# Changing a minibinder against a C-type lectin domain

The target is a C-type lectin domain-containing protein from Percomorphaceae; the sequence may cover just one domain.

Target sequence: MDVVRWRAGDQVFLGIRAIVVGEEKTWEEALEYCREHHDDLASVVSETEMMLIQRELRKHNTTEHVWIGLRFLSQDWLWVDGQEMDYEAWGEGGKPLCPHPKMKCGALQVTGGSLSVWEAHDCEERRNFICY

The starting binder has 94 residues and four helices.

Starting sequence: QSLLEAYEELIGALFRKFQPNPSPEEIKAFARKFWPLWRKTADYNLNDPAERAKFKQAYFDLGKEFGFSDEDAAKFADLILEAQIEFQAELRAQ

Predicted starting complex, target first:
Amino acid sequence: MDVVRWRAGDQVFLGIRAIVVGEEKTWEEALEYCREHHDDLASVVSETEMMLIQRELRKHNTTEHVWIGLRFLSQDWLWVDGQEMDYEAWGEGGKPLCPHPKMKCGALQVTGGSLSVWEAHDCEERRNFICY
Amino acid sequence: QSLLEAYEELIGALFRKFQPNPSPEEIKAFARKFWPLWRKTADYNLNDPAERAKFKQAYFDLGKEFGFSDEDAAKFADLILEAQIEFQAELRAQ
């Protein structure tokens, strides 16, 4: 869902406008791109949003994992856009509590059918990414 | 038009139904609280009366935080509940 609308007596809102960027960038370059051209690297804060992002990703040919705004800082994972992390969708092995020094950036696994998961990846890897 | 600009326009219009002359700063503050709440409550099962009550309470409290009267906060919560029901129905239709 990438359309926001108001109607008299019917106030239908608000899909996330997830923008899949076809260029491959490091996590930091992707963050800079999103903040310059859009709003931020995407956060995923509900299962509904995960489903919407997957629908958008199916329209694109991407790297196997795409960058999202998930980052390990100050001993915990956070969304760089400041969203609370009540919803979690970590893949096999769960939330990395002490990730390797290079594995401090979060990506979304692109799947063909099952609900996507979050994974920690090397921030210097070049991947497609999602902006809001 | 950026996503943030689109949201501020829509959230500003919503806010003005209840606060007629908001500053741009008030609109931003409201949007920063409204948007995360909307995103989280999209997972609620609104066929469950207990979840509907929690939904309405959250938006009532948001309205009160931004100076809505009790009456207006209740109207706001009802308005957003109707919008979320329609949003979830639209998602299922896709």

The target site combines an N-terminal loop region, including W6 and F13 through R17, with a loop at S43 through S46 and the following helix, which carries E47, T48, E49, M51, L52 and R55. All structures and binding effects here are computational predictions, with no experimental measurement behind them. Each candidate is compared with the parent sequence, the best design up to that point.

## A83I and E86Q

When A83I and E86Q enter helix 4, predicted binding holds steady. Binder A83 only grazes target Q11 and F13, while the larger isoleucine packs against target W6. Glutamine 86 brushes target Q11, where glutamate had no stable contact. The added packing brings no evident benefit, and neither change is kept.

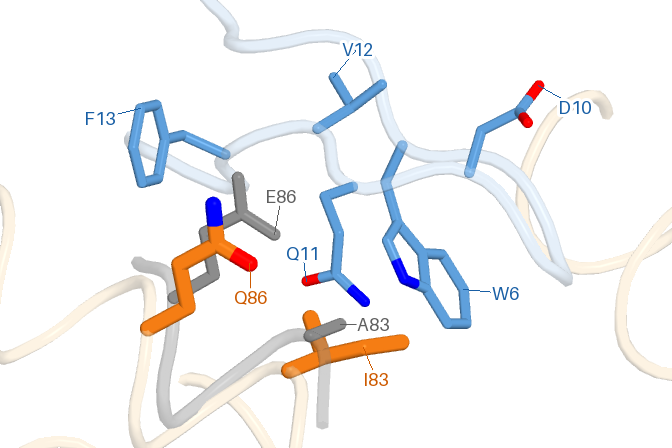
A83I and E86Q near target W6, Q11 and F13, with old side chains gray, new ones orange and target residues blue. Each close-up shows one of several predicted models, with close polar atoms joined by dashes; the text follows the consensus of the predictions, so the two can differ.

## L79M and F87Y

After L79M and F87Y in helix 4, the binder is predicted to bind as before. Methionine loses the leucine's contact with target Q11. Binder F87 lies against target F13, L14 and G15, and tyrosine against W6 and L14, so either ring finds nonpolar partners. The parent sequence stays.

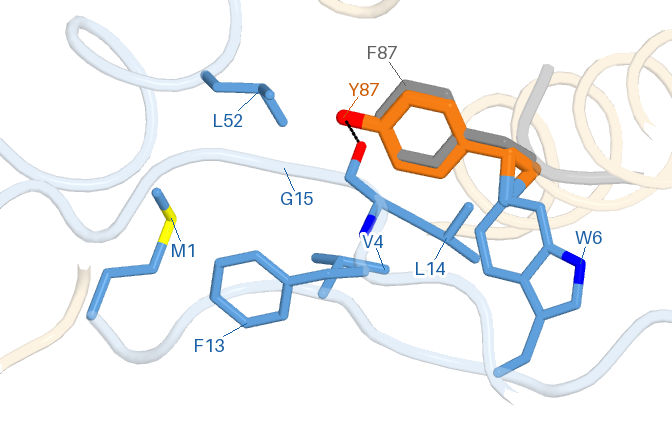
F87Y beside target W6, F13, L14 and G15.

## L79Q and Q94N

L79Q and Q94N are expected to leave the binder holding the target just as tightly. Packing on target Q11 from helix 4 fades to a graze, and the shorter C-terminal asparagine loses the hydrogen bond to target R55. Both contacts appear dispensable, and neither change is retained.

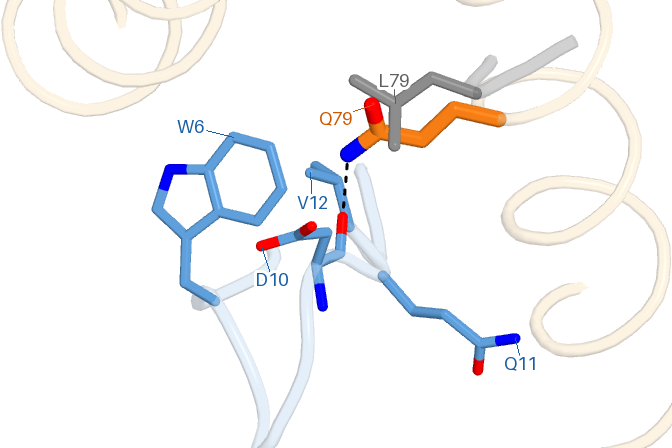
L79Q near target D10, Q11 and V12.

## L14I and R39N

Once L14I and R39N are made, the predicted interaction is severely undermined, and no reliable bound arrangement emerges. Binder L14, in helix 1, only skims target Q11. Binder R39, in helix 2, packs on target I16 and V45, hydrogen-bonds to S43 and forms a salt bridge with E49. Short, neutral asparagine lacks that reach and charge, making it the likelier cause, though neither change is tested alone. Both are dropped.

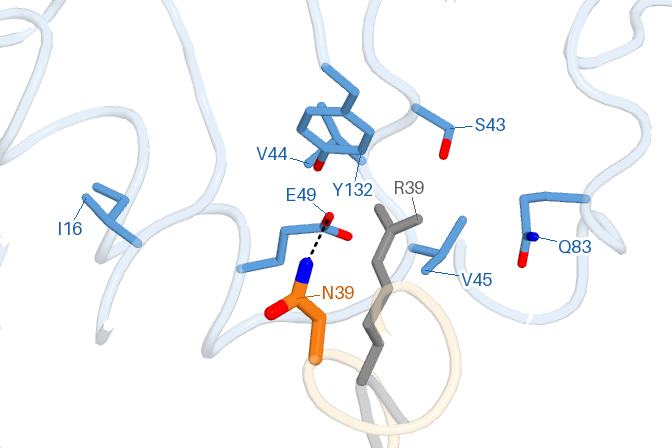
R39N with target I16, S43, V45 and E49.

## L10I and E90D

Introducing L10I and E90D is expected to leave binding intact. In helix 1, position 10 trades target V4 and F13 for V3 while keeping W6, and binder Y7 loses its packing on target L14. Neither acid at position 90, in helix 4, makes a lasting contact. The parent sequence stands.

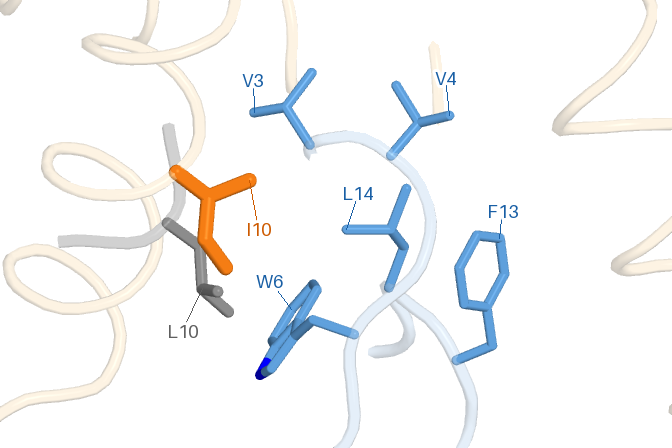
L10I among target V3, V4, W6 and F13.

## L10E and E86K

With L10E and E86K in the parent sequence, modelled binding is about level. Glutamate 10 replaces packing on target V4, W6 and F13 with a salt bridge to R5 and packing on L14. Lysine 86 reaches target A8. The new contacts may offset the lost ones, and neither change carries forward.

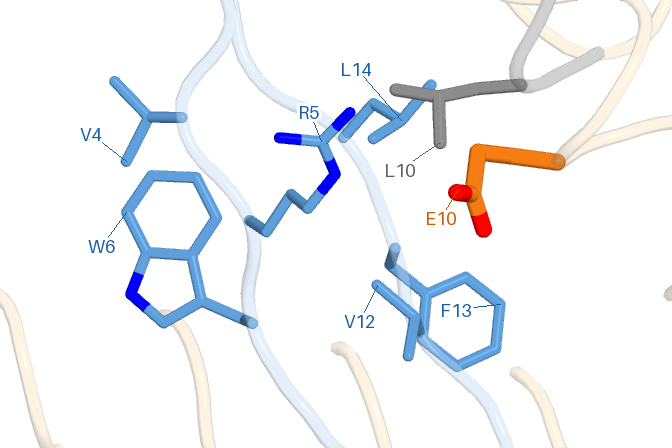
L10E near target V4, R5, W6 and L14.

## Q84H

After Q84H in helix 4, the binder is predicted to bind tighter. Neither glutamine nor histidine holds a steady target contact, so the effect seems indirect. Elsewhere, binder W35 gains packing on target G15, binder Q88 a hydrogen bond to target T48, and binder Q94 packing on target R55. Q84H joins the parent sequence.

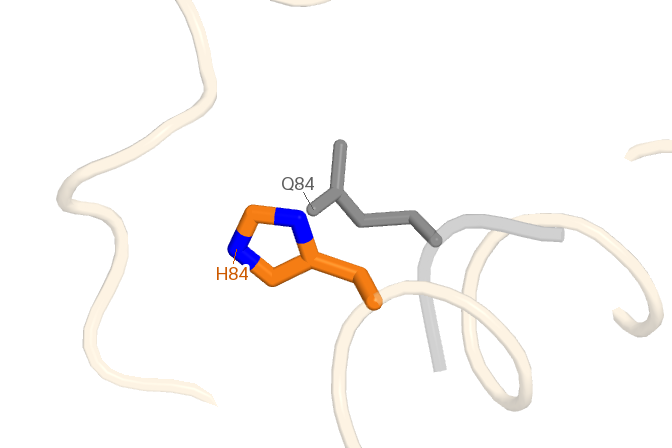
Q84H, with no target residue close enough to be drawn.

## L10A and R39T

L10A and R39T are predicted to leave the binder attached less tightly. Alanine keeps only faint contact where binder L10 now packs on target R5 and L14. Threonine hydrogen-bonds to target S46 and packs on E49, but loses arginine's salt bridge and its bonds to S43. The binder shifts, and its A42 and D43 lose hydrogen bonds to target T48 and E47, respectively. This again suggests a need for arginine, without isolating it. Both changes are discarded.

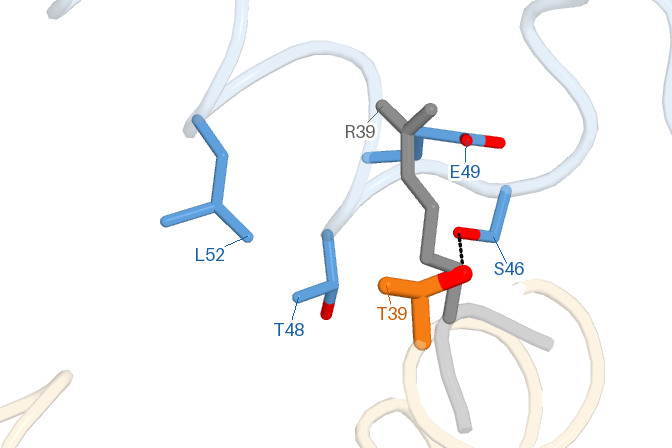
R39T near target S46, T48 and E49, with the old binder laid onto the new pose.

## L79W and A83F

Once L79W and A83F are made in helix 4, the modelled interaction weakens. The old residues only brush the target, L79 at A8 and A83 at W6 and F13. Tryptophan finds no steady partner, phenylalanine merely grazes target Q11, V12 and F13, and the binder shifts. The paired rings may be too bulky here, and are not kept.

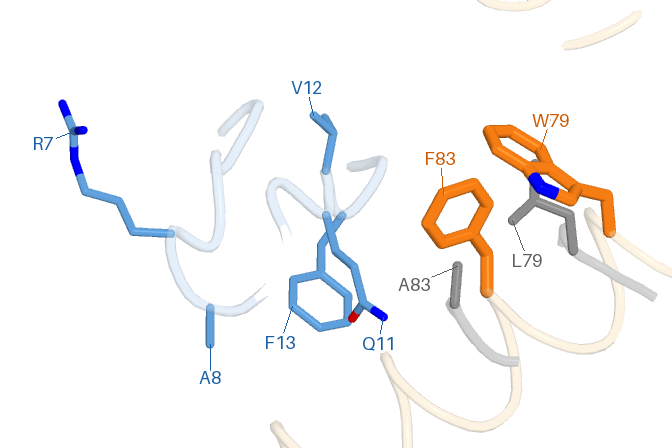
L79W and A83F near target A8, Q11, V12 and F13.

## I11M and A83G

Introducing I11M and A83G is predicted to raise binding. In helix 1, methionine brushes target L14, where isoleucine had no stable contact. Glycine still skims target W6 but no longer F13. Binder W38, R39 and R92 gain contacts with target T48, Y132 and E47, respectively, the last a salt bridge, while binder W35 and Q94 lose packing. The helices may settle more favorably, though neither change can be credited alone. Both are kept.

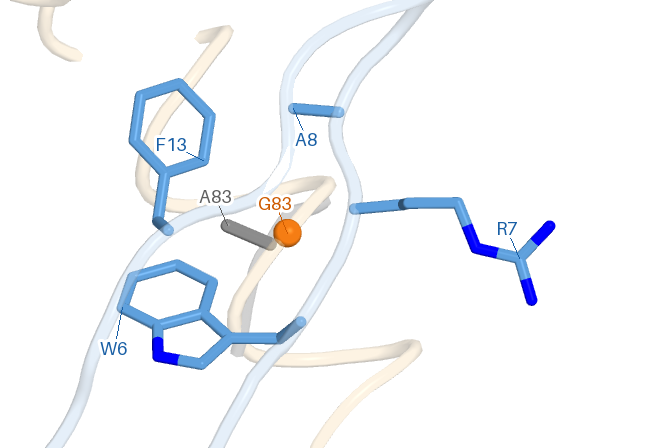
A83G beside target W6, R7, A8 and F13.

## W35L and P36N

When W35L and P36N enter helix 2, predicted binding improves. Leucine only grazes target I16, which tryptophan packed against, and asparagine brushes target Q83, where proline had no steady contact. The binder shifts: its W38 gains target G15 and E49, and its E90 pairs with target R5, while its Q94 loses a hydrogen bond to target R55. Removing a bulky ring and a rigid proline may let helix 2 seat better. Both changes carry forward.

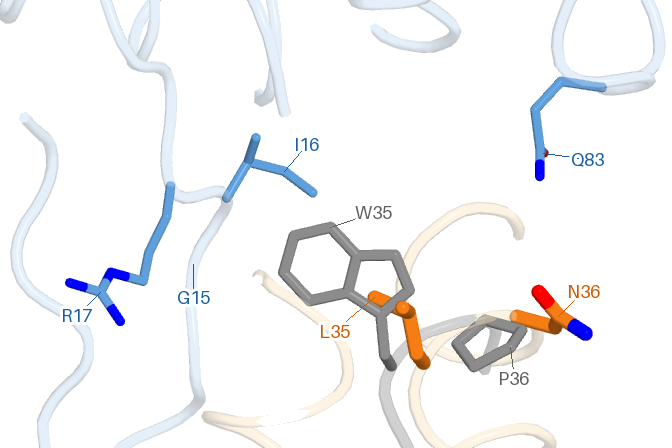
W35L and P36N near target G15, I16 and Q83.

## L91I

After L91I in helix 4, the binder is predicted to bind more loosely. Leucine packs on target T48, M51 and L52. Isoleucine keeps M51 but turns to R55, adding a backbone hydrogen bond. Binder Q88 loses its bond to target T48, and binder R92 its contacts with target E47 and M51. Branching nearer the backbone may fit the target helix less well, so leucine stays.

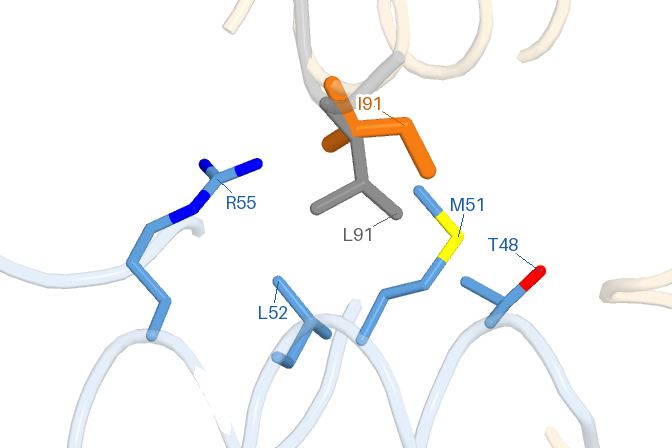
L91I against target T48, M51, L52 and R55.

## L91I and Q94N

L91I and Q94N are expected to leave the binder holding on less tightly. Isoleucine keeps target T48 and M51 but misses L52, and asparagine only skims R55 and R58, where glutamine packed on R55. Binder Q88, E90 and R92 lose polar contacts. The decline resembles that of L91I alone, and the pair is dropped.

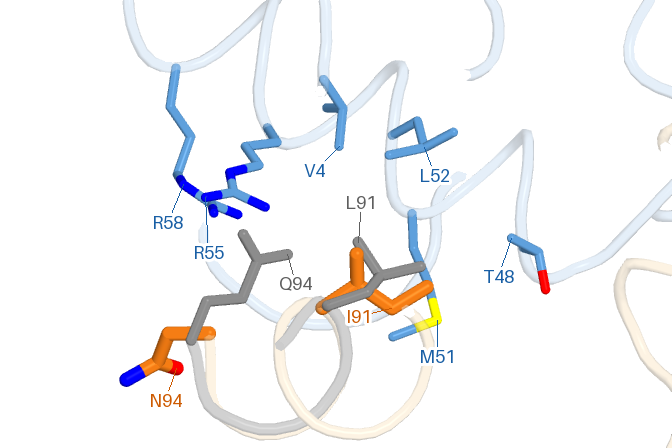
L91I and Q94N near target M51, L52, R55 and R58.

## L10A and L91I

Once L10A and L91I are made, the computed interaction is undermined. Alanine gives up packing on target W6 and just brushes L14, while isoleucine retains only target M51. Binder L14 also leaves target W6, and binder Q88 and R92 again lose polar contacts. L91I could account for the decline, leaving alanine's share unclear. Neither is kept.

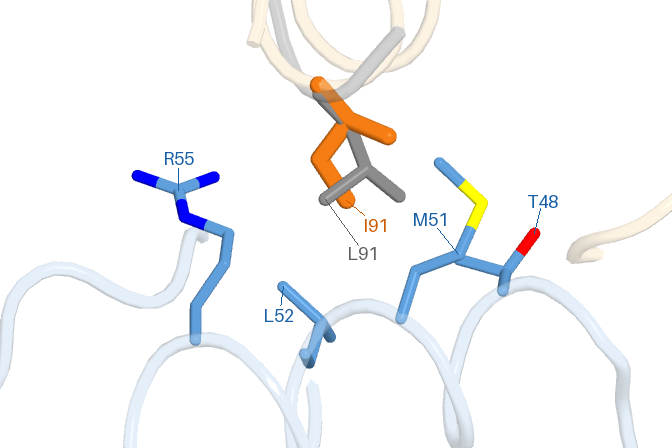
L91I with target T48, M51, L52 and R55.

## Y44A and L91I

Introducing Y44A and L91I is expected to lower binding sharply. Position 44, in the loop after helix 2, has no steady target contact either way. Isoleucine keeps target L52 and makes a backbone hydrogen bond to R55. The binder shifts, and its W38 loses target G15 and T48. Since the fall exceeds that of L91I alone, tyrosine may brace the binder's loop. Both changes are rejected.

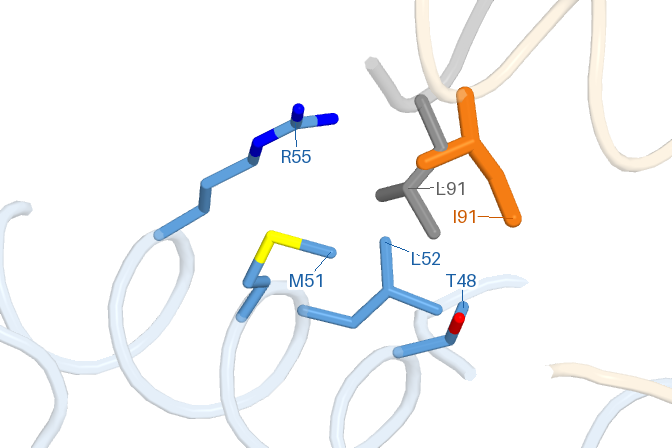
L91I near target T48, M51, L52 and R55.

## A13I and L91I

When A13I and L91I are introduced, predicted binding declines. Position 13, in helix 1, makes no lasting contact with either side chain. Isoleucine 91 trades target T48 and L52 for R55, and binder Q88, E90 and R92 lose polar contacts. A13I offers no apparent rescue, and the parent sequence stays.

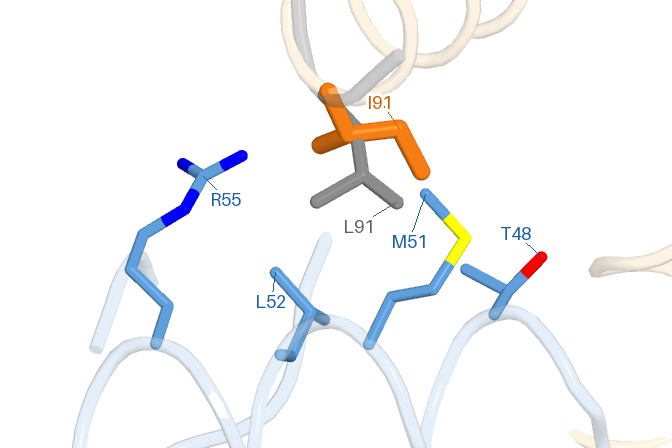
L91I beside target T48, M51, L52 and R55.

## Q94N

After Q94N at the C-terminus, the binder is expected to bind as before. Packing on target R55 gives way to a graze of R58. Binder Q1 gains a backbone hydrogen bond to target R17, while binder E90 loses its salt bridge to target R5. This points to L91I as the cost in their earlier pairing. Q94N is not adopted.

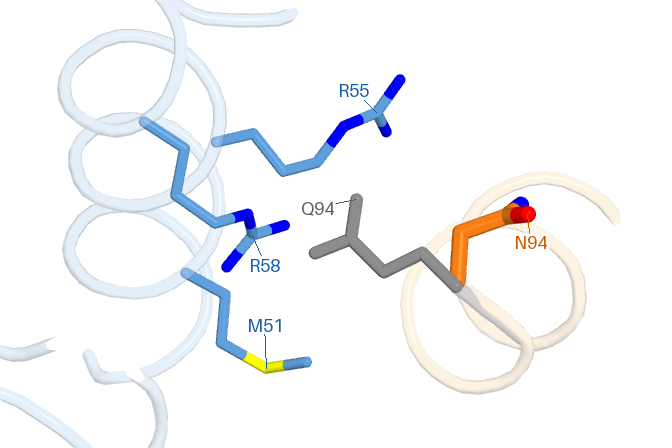
Q94N near target M51, R55 and R58.

## E51Q and L91I

E51Q and L91I are predicted to loosen the binder's hold. Position 51, in helix 3, has no steady target contact, charged or neutral. Isoleucine loses target L52, and binder W38, Q88 and E90 lose target E49, T48 and R5, respectively. The result fits the cost of L91I alone, and both are dropped.

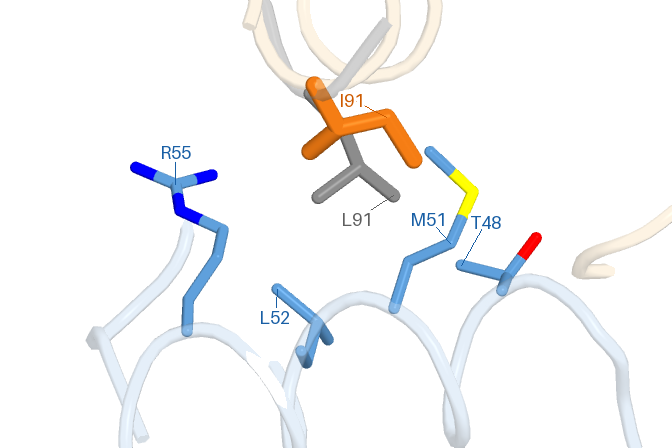
L91I facing target T48, M51, L52 and R55.

## L91I and Q94T

Once L91I and Q94T are made, the predicted interaction is weaker. Threonine hydrogen-bonds to target R55 in place of glutamine's packing, but isoleucine holds only target M51, and binder Q88 and R92 lose their contacts. The new bond apparently cannot compensate, and neither change is kept.

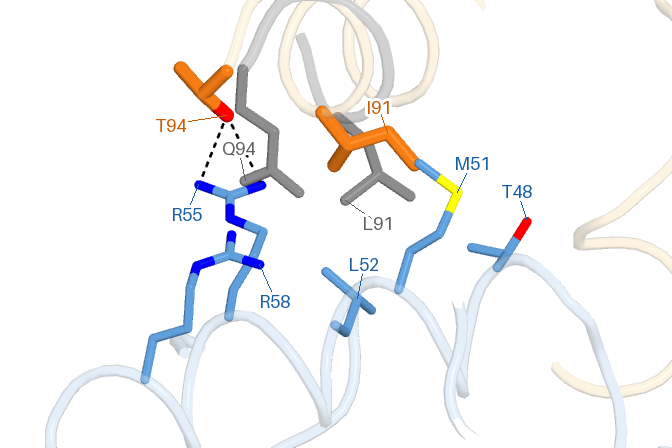
L91I and Q94T near target M51, L52, R55 and R58.

## The resulting design

The best design carries I11M, W35L, P36N, A83G and Q84H. It is predicted to bind far better than the start, with a confidently modelled interface.

Final sequence: QSLLEAYEELMGALFRKFQPNPSPEEIKAFARKFLNLWRKTADYNLNDPAERAKFKQAYFDLGKEFGFSDEDAAKFADLILEGHIEFQAELRAQ

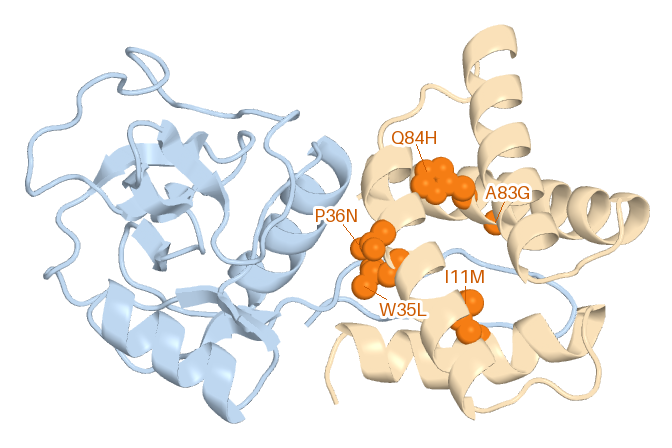
The whole final complex, with the target pale blue, the binder pale orange and side chains that differ from the start as orange spheres.

## What this target wants

The predictions favor a long, positive side chain at binder position 39, where arginine pairs with target E49 and D81 and hydrogen-bonds to S43. Beside it, the broad ring of binder W38 covers target L14 through I16, T48 and E49, while binder A42 and D43 hydrogen-bond at the start of the target helix.

Helix 4 is best served by leucine at 91, packing on target T48, M51 and L52, with binder F87 alongside, Q88 bonding to target T48 and R92 pairing with target E47. Helix 1 supplies nonpolar packing on target W6 and I16, although binder positions 10 and 94 tolerate some variation.

The predicted gains come from residues with little direct contact in their new form, apparently by seating their neighbors better. The predictions argue against isoleucine at 91 and, less directly because the changes come in pairs, against shortening R39, removing the ring of Y44, or placing large aromatics at both 79 and 83.